How do you grip a protein surface where charged and greasy side chains sit next to each other? This site centered on a helical stretch that mixed glutamates and arginines with leucine, alanine and tryptophan, so a binder had to cover nonpolar patches without stranding the charges beside them. The target was a pyridoxamine 5'-phosphate oxidase N-terminal domain-containing protein from Actinomycetes, and the binder was a nanobody. All structures and binding effects here came from computation, not measurement.

Target sequence: MTLSTREREQFLAEPHIGALSVVERPDRAPLTVPIWYQYTPGGELWVRTGPDSRKARAIRSAGRFSLMVQRTEPTVRYVSVEGPVTRTAPDSHELSWEMAARYLPEDQVAAFVEYDRTRLGEHFVLYMRPEHWVAADLGSF

Starting nanobody: QVQLVESGGGLVQAGGSLRLSCAASGFTVEYYFMAWYRQAPGKEREWVAAILPGGGGTKYADSVKGRFTISRDNAKNTVYLQMNSLKPEDTAVYYCYVNPSGRYWGQGTQVTVSA

Backbone model:
Amino acid sequence: MTLSTREREQFLAEPHIGALSVVERPDRAPLTVPIWYQYTPGGELWVRTGPDSRKARAIRSAGRFSLMVQRTEPTVRYVSVEGPVTRTAPDSHELSWEMAARYLPEDQVAAFVEYDRTRLGEHFVLYMRPEHWVAADLGSF
Amino acid sequence: QVQLVESGGGLVQAGGSLRLSCAASGFTVEYYFMAWYRQAPGKEREWVAAILPGGGGTKYADSVKGRFTISRDNAKNTVYLQMNSLKPEDTAVYYCYVNPSGRYWGQGTQVTVSA
């Protein structure tokens, strides 16, 4: 079944573990790694990563990446989106809180952010404009 | 254009209550991760509470859990922070936060809790 625009955007806004894919070399399959991401319907998708990470170098070279999320209950559903990187920004305490609060159990957020605070210079933020979507609900198995 | 306007701060005695409001424009609060932060004099801004889009729920800093409640009213496009059992250490400027394509803050609203 196809998803409406509202359904695919709402699904992407939920805190699923993302599969980030980026072309590293034109003659190879994309690099694919798991990642936390933030997305707001109608807005841009962003990720935090190390500036010298393999994924960051590949994204810098390709200028775009894709991100796929999925679930298996109550139905099998996936949403994949790809588009250009529109900008980068320095990491910050507030962005660390936002990402941790999205994914971690409440009792783990403060500890994660405190650990991460001493390492903010080890990350930056990439924003991507969602341009092309592939989404489906495959029902129950 | 994203805009956040906080209100509802003031002076209150310890044990009292206040409700903060964050009126939003330029986006629909229902679909956004939104948060309240606070900053006491001489301290770093700290996260207080977050509300996740859809049915993702709410989360709170340990220091306010059980006393504060974040909520939203989609019809008014407004996020609230209900603050109960206030303590002097809750004294701070409170900021509403959203990050659709860059960080946006309101102007802040002062909360002062006297002993």

Numbering runs sequentially along each chain, with no antibody scheme. In the starting model, the nanobody's CDRs and framework both lay against the target's helical face, from E94 to V109. Each variant carried one nanobody mutation and was compared with the template, meaning the best design up to that point.

Y31L changed a CDR1 tyrosine that hydrogen-bonded to the target's R6 and lay against its Q10 and P41. When it was introduced into the starting design, predicted binding improved. The leucine only grazed target T40. Elsewhere, binder W47 lost contact with target V109, and binder N99 lost its hydrogen bond to target E98. These losses did not explain the gain, though they suggested that the tyrosine's contacts were dispensable. Y31L became the template.

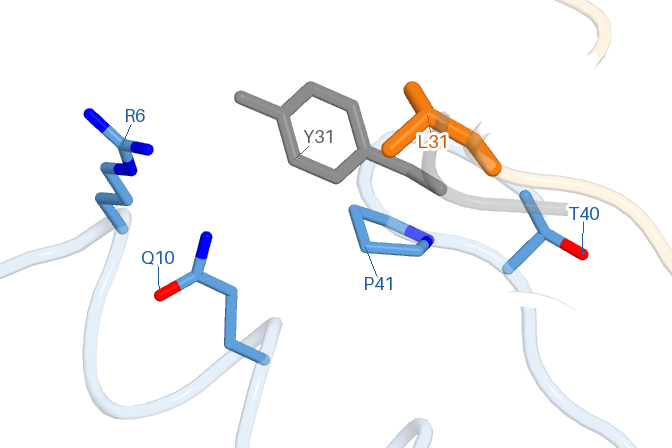
Y31L near target R6, Q10, T40 and P41, with the old side chain in gray, the new one in orange and target residues in blue. Dashes in these pictures mark polar contacts in a single prediction; a bond that most other predictions lack is treated as absent in the text.

Y97R replaced a CDR3 tyrosine that rested on the target's E94 and hydrogen-bonded to its E98. What came of it was a steep decline in predicted binding. No reliable pose emerged, so there were no new contacts to read. Arginine looks like a natural partner for glutamates, but a charge in a tightly packed spot must make up for the water it sheds, and this one may not have.

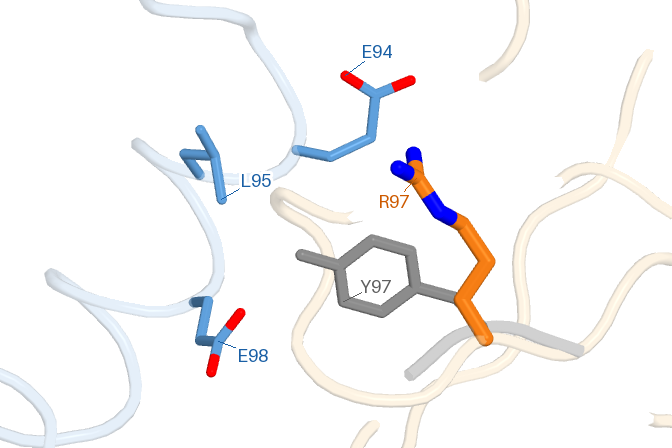
Y97R overlaid on the template's pose, with target E94, L95 and E98.

Y32K altered the CDR1 tyrosine that leaned on target T40. For this variant, predicted binding strength shrank sharply, and the model could not place the nanobody with confidence. A flexible, charged lysine was probably a poor substitute for a broad ring against threonine, though the ring may also have supported the loop's shape.

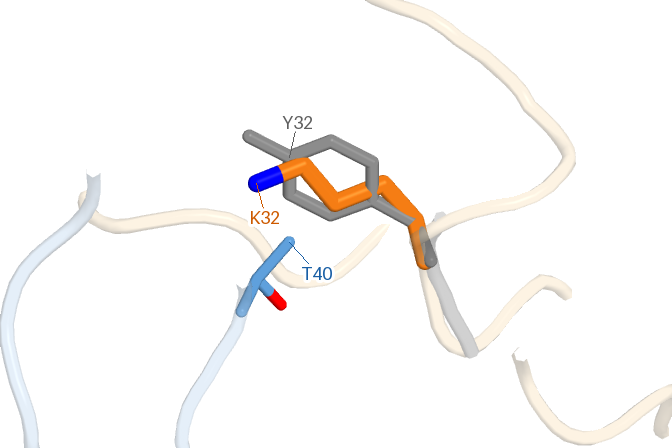
Y32K overlaid on the template's pose, beside target T40.

Y97K put lysine in place of the tyrosine that met target E94 and E98. When it was introduced into the template, modelled binding was greatly weakened, again without a trustworthy pose. With arginine and lysine faring alike, the likely lesson was that nearby acids did not make this position a good home for a cation.

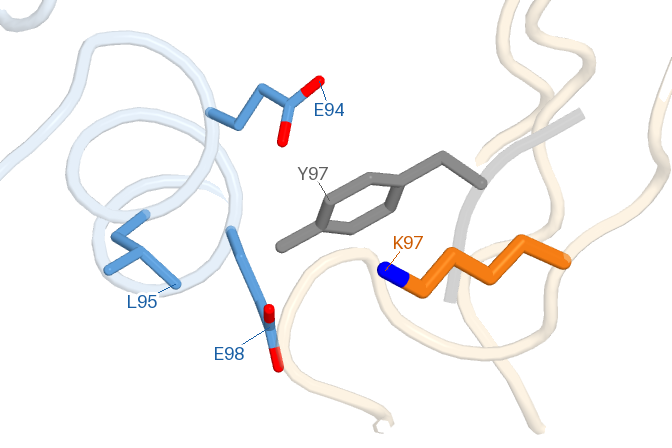
Y97K with target E94, L95 and E98.

N99W enlarged a CDR3 asparagine that only brushed the target's W46, L95, E98 and Y127. The result was a large drop in predicted binding, with no dependable docking arrangement. Light contacts can look like an unfilled pocket, but there may have been too little room for an indole.

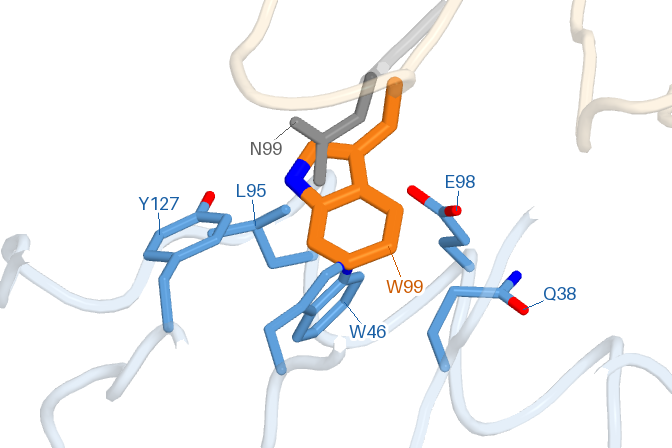
N99W overlaid on the template's pose, among target Q38, W46, L95, E98 and Y127.

N99Y gave that same lightly touching asparagine a smaller ring, this time with a hydroxyl. For this variant too, predicted binding strength fell steeply and the pose was uncertain. Offering a hydrogen-bonding group did not help, which pointed to bulk as the shared problem, or to a role for asparagine in shaping CDR3.

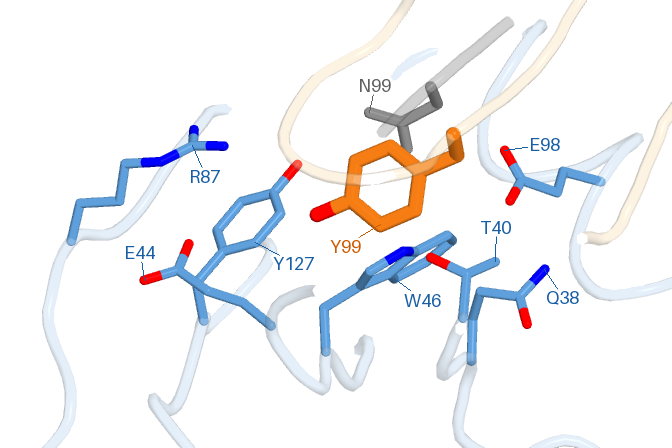
N99Y among target Q38, T40, E44, W46, R87, E98 and Y127.

K59W replaced a CDR2 lysine that hydrogen-bonded to the backbone of target A101 and L104 and lay along A101 and E106. When it went into the template, predicted binding was severely weakened, and no convincing complex formed in the model. Backbone carbonyls near the end of a helix are good partners for a lysine's ammonium group, and a rigid tryptophan probably could not reach them in the same way. The template still carried only Y31L.

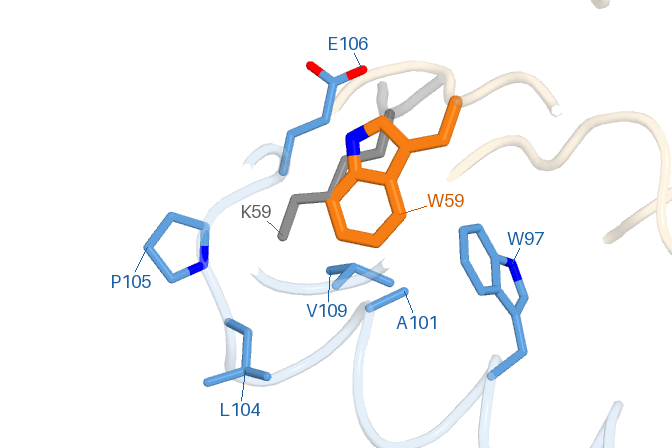
K59W with target W97, A101, L104, P105, E106 and V109.

R103I removed a CDR3 arginine that formed a salt bridge with target E94, hydrogen-bonded to S92 and rested against L95. What followed was a large improvement in predicted binding. The isoleucine kept the contact with target L95 and gave up the polar ones, while binder N99 also settled against L95. A compact, branched hydrocarbon plausibly suited that leucine better, and the salt bridge may have been worth little, as is common where water competes for both charges. R103I was carried forward alongside Y31L.

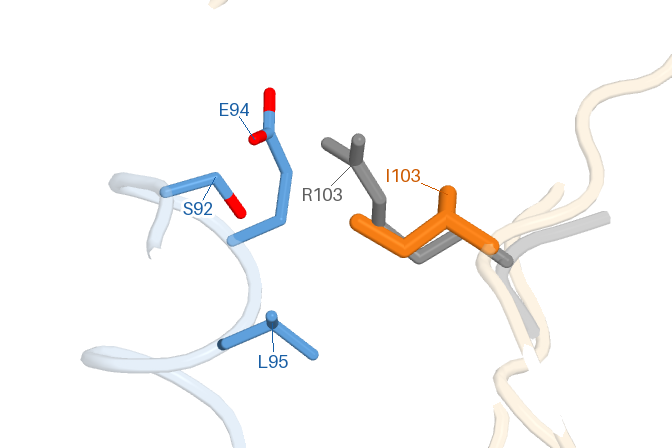
R103I with target S92, E94 and L95.

F33Y added a hydroxyl to a CDR1 phenylalanine that sat against target E98 and A101. For this variant, predicted binding strength grew. The tyrosine stayed on E98, and binder L52 took over the contact with A101. No new hydrogen bond appeared, so the gain may have come from better-shared packing and a ring tip more comfortable in polar surroundings. F33Y joined the template.

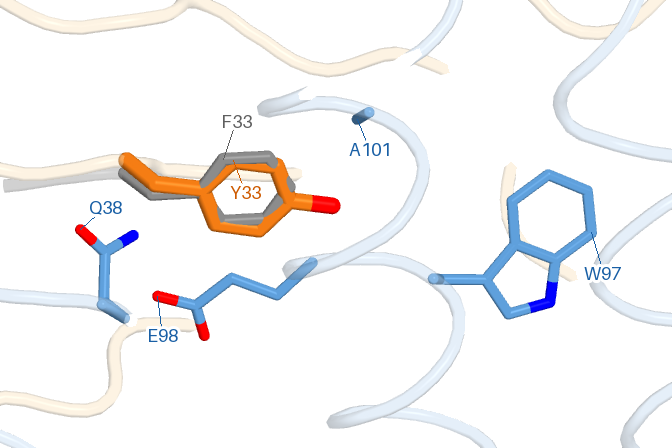
F33Y with target Q38, W97, E98 and A101.

L52Y enlarged the CDR2 leucine that now covered target A101. When it was introduced into the template, predicted binding was greatly weakened. The tyrosine still touched A101 and reached target R102 as well, so the wider contact brought no benefit. The ring may have been too big to sit there without disturbing its neighbors.

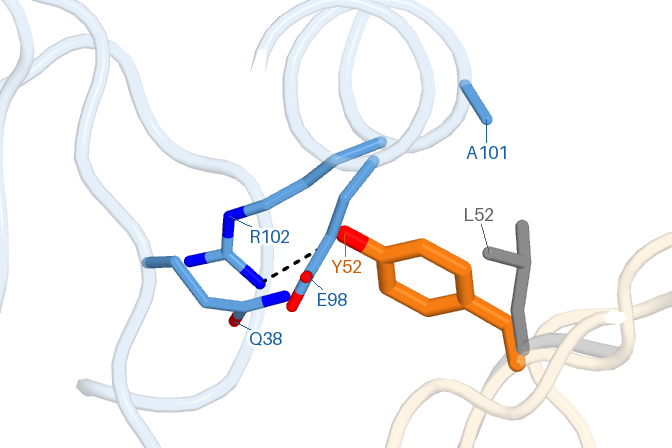
L52Y with target Q38, E98, A101 and R102.

Y33K swapped the tyrosine lying on target E98 for a potential salt-bridge partner. The outcome was a sharp decline in predicted binding, and the nanobody had no well-defined placement. As with binder Y97, a ring's flat surface seemed to matter more than a charge complementary to the glutamate.

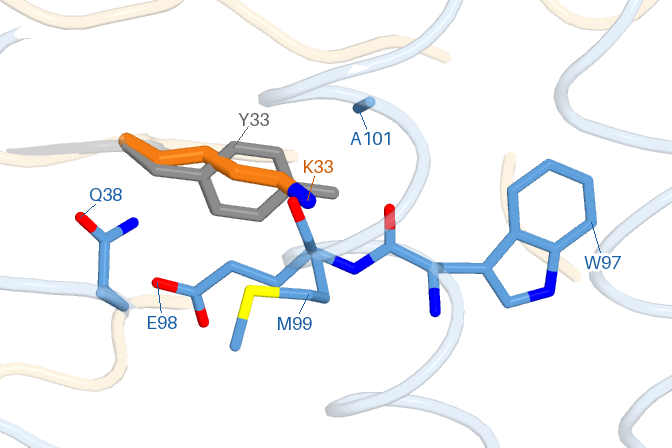
Y33K overlaid on the template's pose, with target Q38, W97, E98, M99 and A101.

Y33R put arginine at the same spot against target E98. For this variant, modelled binding strength also shrank drastically, with no credible pose. Even a planar guanidinium did not stand in for the ring, perhaps because it was costly to bury or was repelled by the target's nearby R102.

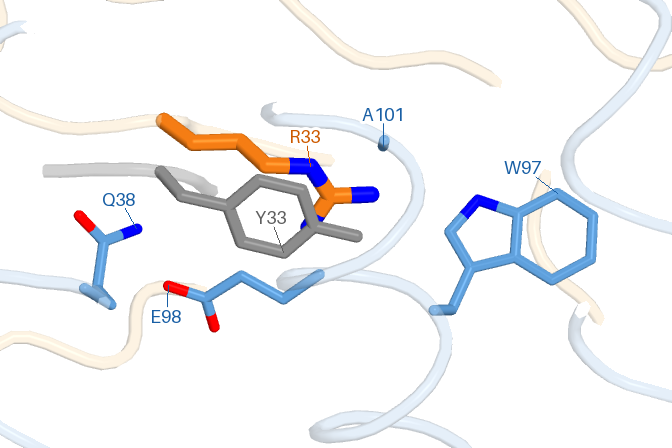
Y33R with target Q38, W97, E98 and A101.

Y97I exchanged the tyrosine that lay on target E94 and hydrogen-bonded to E98 for an aliphatic residue. When it was introduced, predicted binding was left essentially unchanged. The isoleucine still covered E94, and other binder residues gained contacts: N99 hydrogen-bonded to target E98, I103 reached target E94, and Y37 met target W97. Set beside the arginine and lysine results on an earlier template, this suggested that the position needed uncharged bulk more than tyrosine itself. The template kept Y97.

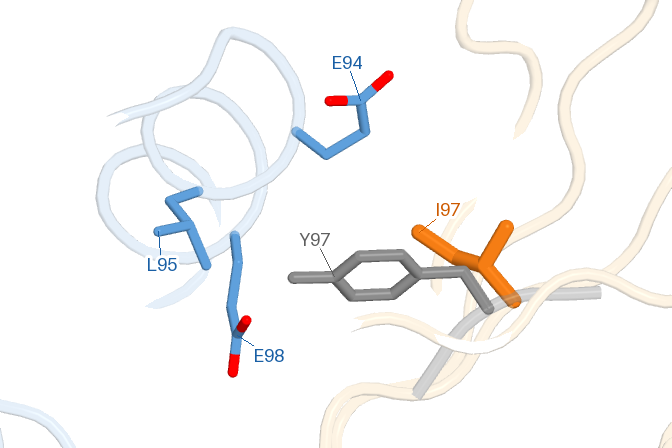
Y97I with target E94, L95 and E98.

L52D placed an acid where leucine had covered target A101. What it gave was a decline in predicted binding. The aspartate hardly reached A101, and binder K59 lost its hydrogen bond to the backbone of target L104. A carboxylate is a poor match for alanine's methyl group, and the effect apparently spread along CDR2.

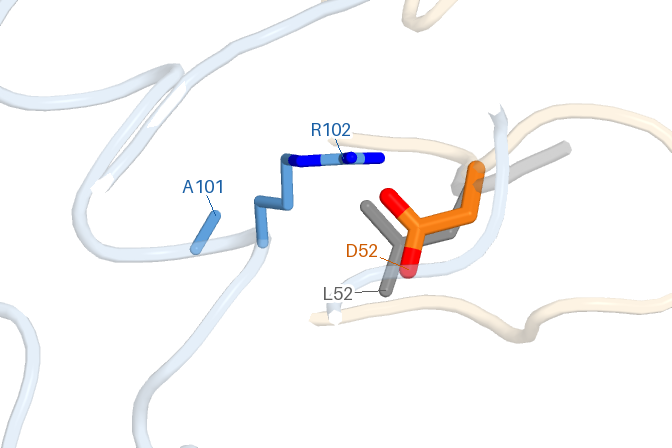
L52D with target A101 and R102.

T58V replaced the hydroxyl of a CDR2 threonine with a methyl group, at a position that only skimmed target E106. For this variant, predicted binding strength persisted at about the same level. The valine was just as marginal a contact, so a swap that preserved shape probably had little to act on. It was not kept.

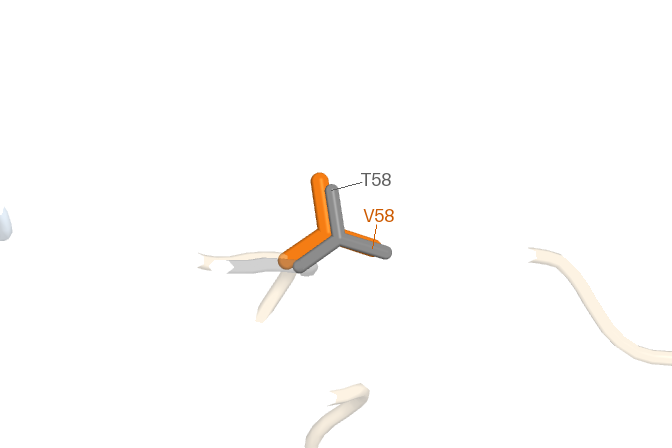
T58V, with no target residue close enough to be drawn.

Y33M traded the ring on target E98 for a flexible, uncharged chain. When it entered the template, predicted binding was weakened, though less than with lysine or arginine. The methionine touched target E98, A101 and R102, but binder L52 lost its hold on A101. The series at this position suggested that being neutral preserved the pose, while a rigid ring fitted better and left room for L52.

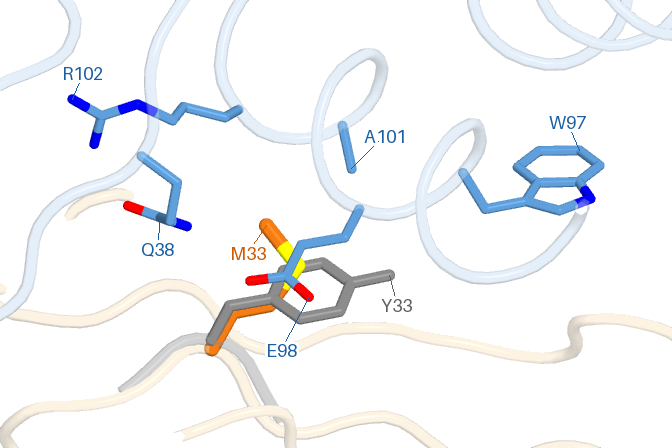
Y33M with target Q38, W97, E98, A101 and R102.

L52S shrank the leucine on target A101 to a small polar residue. The result was a large decline in predicted binding. The serine made no consistent contact with the target, and binder K59 picked up target V109 while losing its hydrogen bond to the L104 backbone. Since tyrosine, aspartate and serine all fared worse, leucine's size and nonpolar character both seemed to count. Aspartate, the closest in shape, did the least harm.

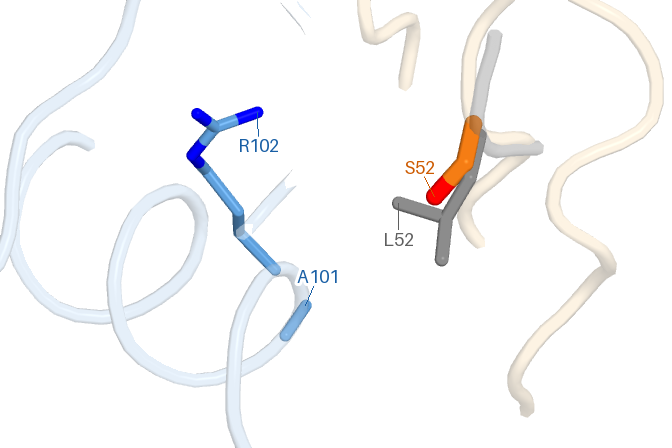
L52S with target A101 and R102.

The best design overall carried Y31L, F33Y and R103I. It was predicted to bind far better than the starting nanobody, and its interface was modelled with confidence.

Final nanobody: QVQLVESGGGLVQAGGSLRLSCAASGFTVELYYMAWYRQAPGKEREWVAAILPGGGGTKYADSVKGRFTISRDNAKNTVYLQMNSLKPEDTAVYYCYVNPSGIYWGQGTQVTVSA

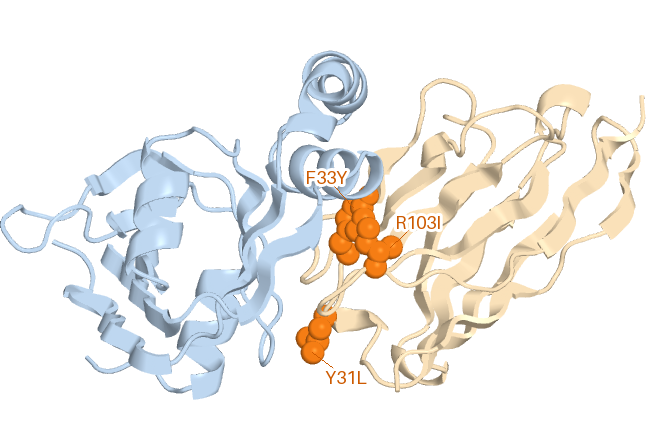
The final complex, with the target in pale blue, the binder in pale orange and the side chains that differ from the start as orange spheres.

So what did this target want from a binder? The predictions favored uncharged packing across its central helix, glutamates included. On the binder, that meant isoleucine at 103 against target L95, tyrosine or isoleucine at 97 against target E94, an aromatic ring at 33 (preferably tyrosine) against target E98, and leucine at 52 against target A101. Away from the helix, they favored keeping binder Y32 on target T40, asparagine at 99, and leucine over tyrosine at 31.

The charged contacts that remained lay toward the far end of that face, where binder K59 bonded to the backbone of target A101 and L104, binder K65 paired with target E106, and binder E44 with target R117. Binder Y37 and W105 covered target E94, binder W47 covered target W97, and the backbones of binder Y60 and S101 bonded to target E106 and R87, respectively. Of this group only K59 was mutated, so the importance of the rest was untested.

The predictions argued against lysine at binder 32, either lysine or arginine at 33 and 97, large rings at 52, 59 and 99, and small polar residues at 52. Throughout, they favored a side chain that fitted its patch over one that merely touched more residues or carried the opposite charge.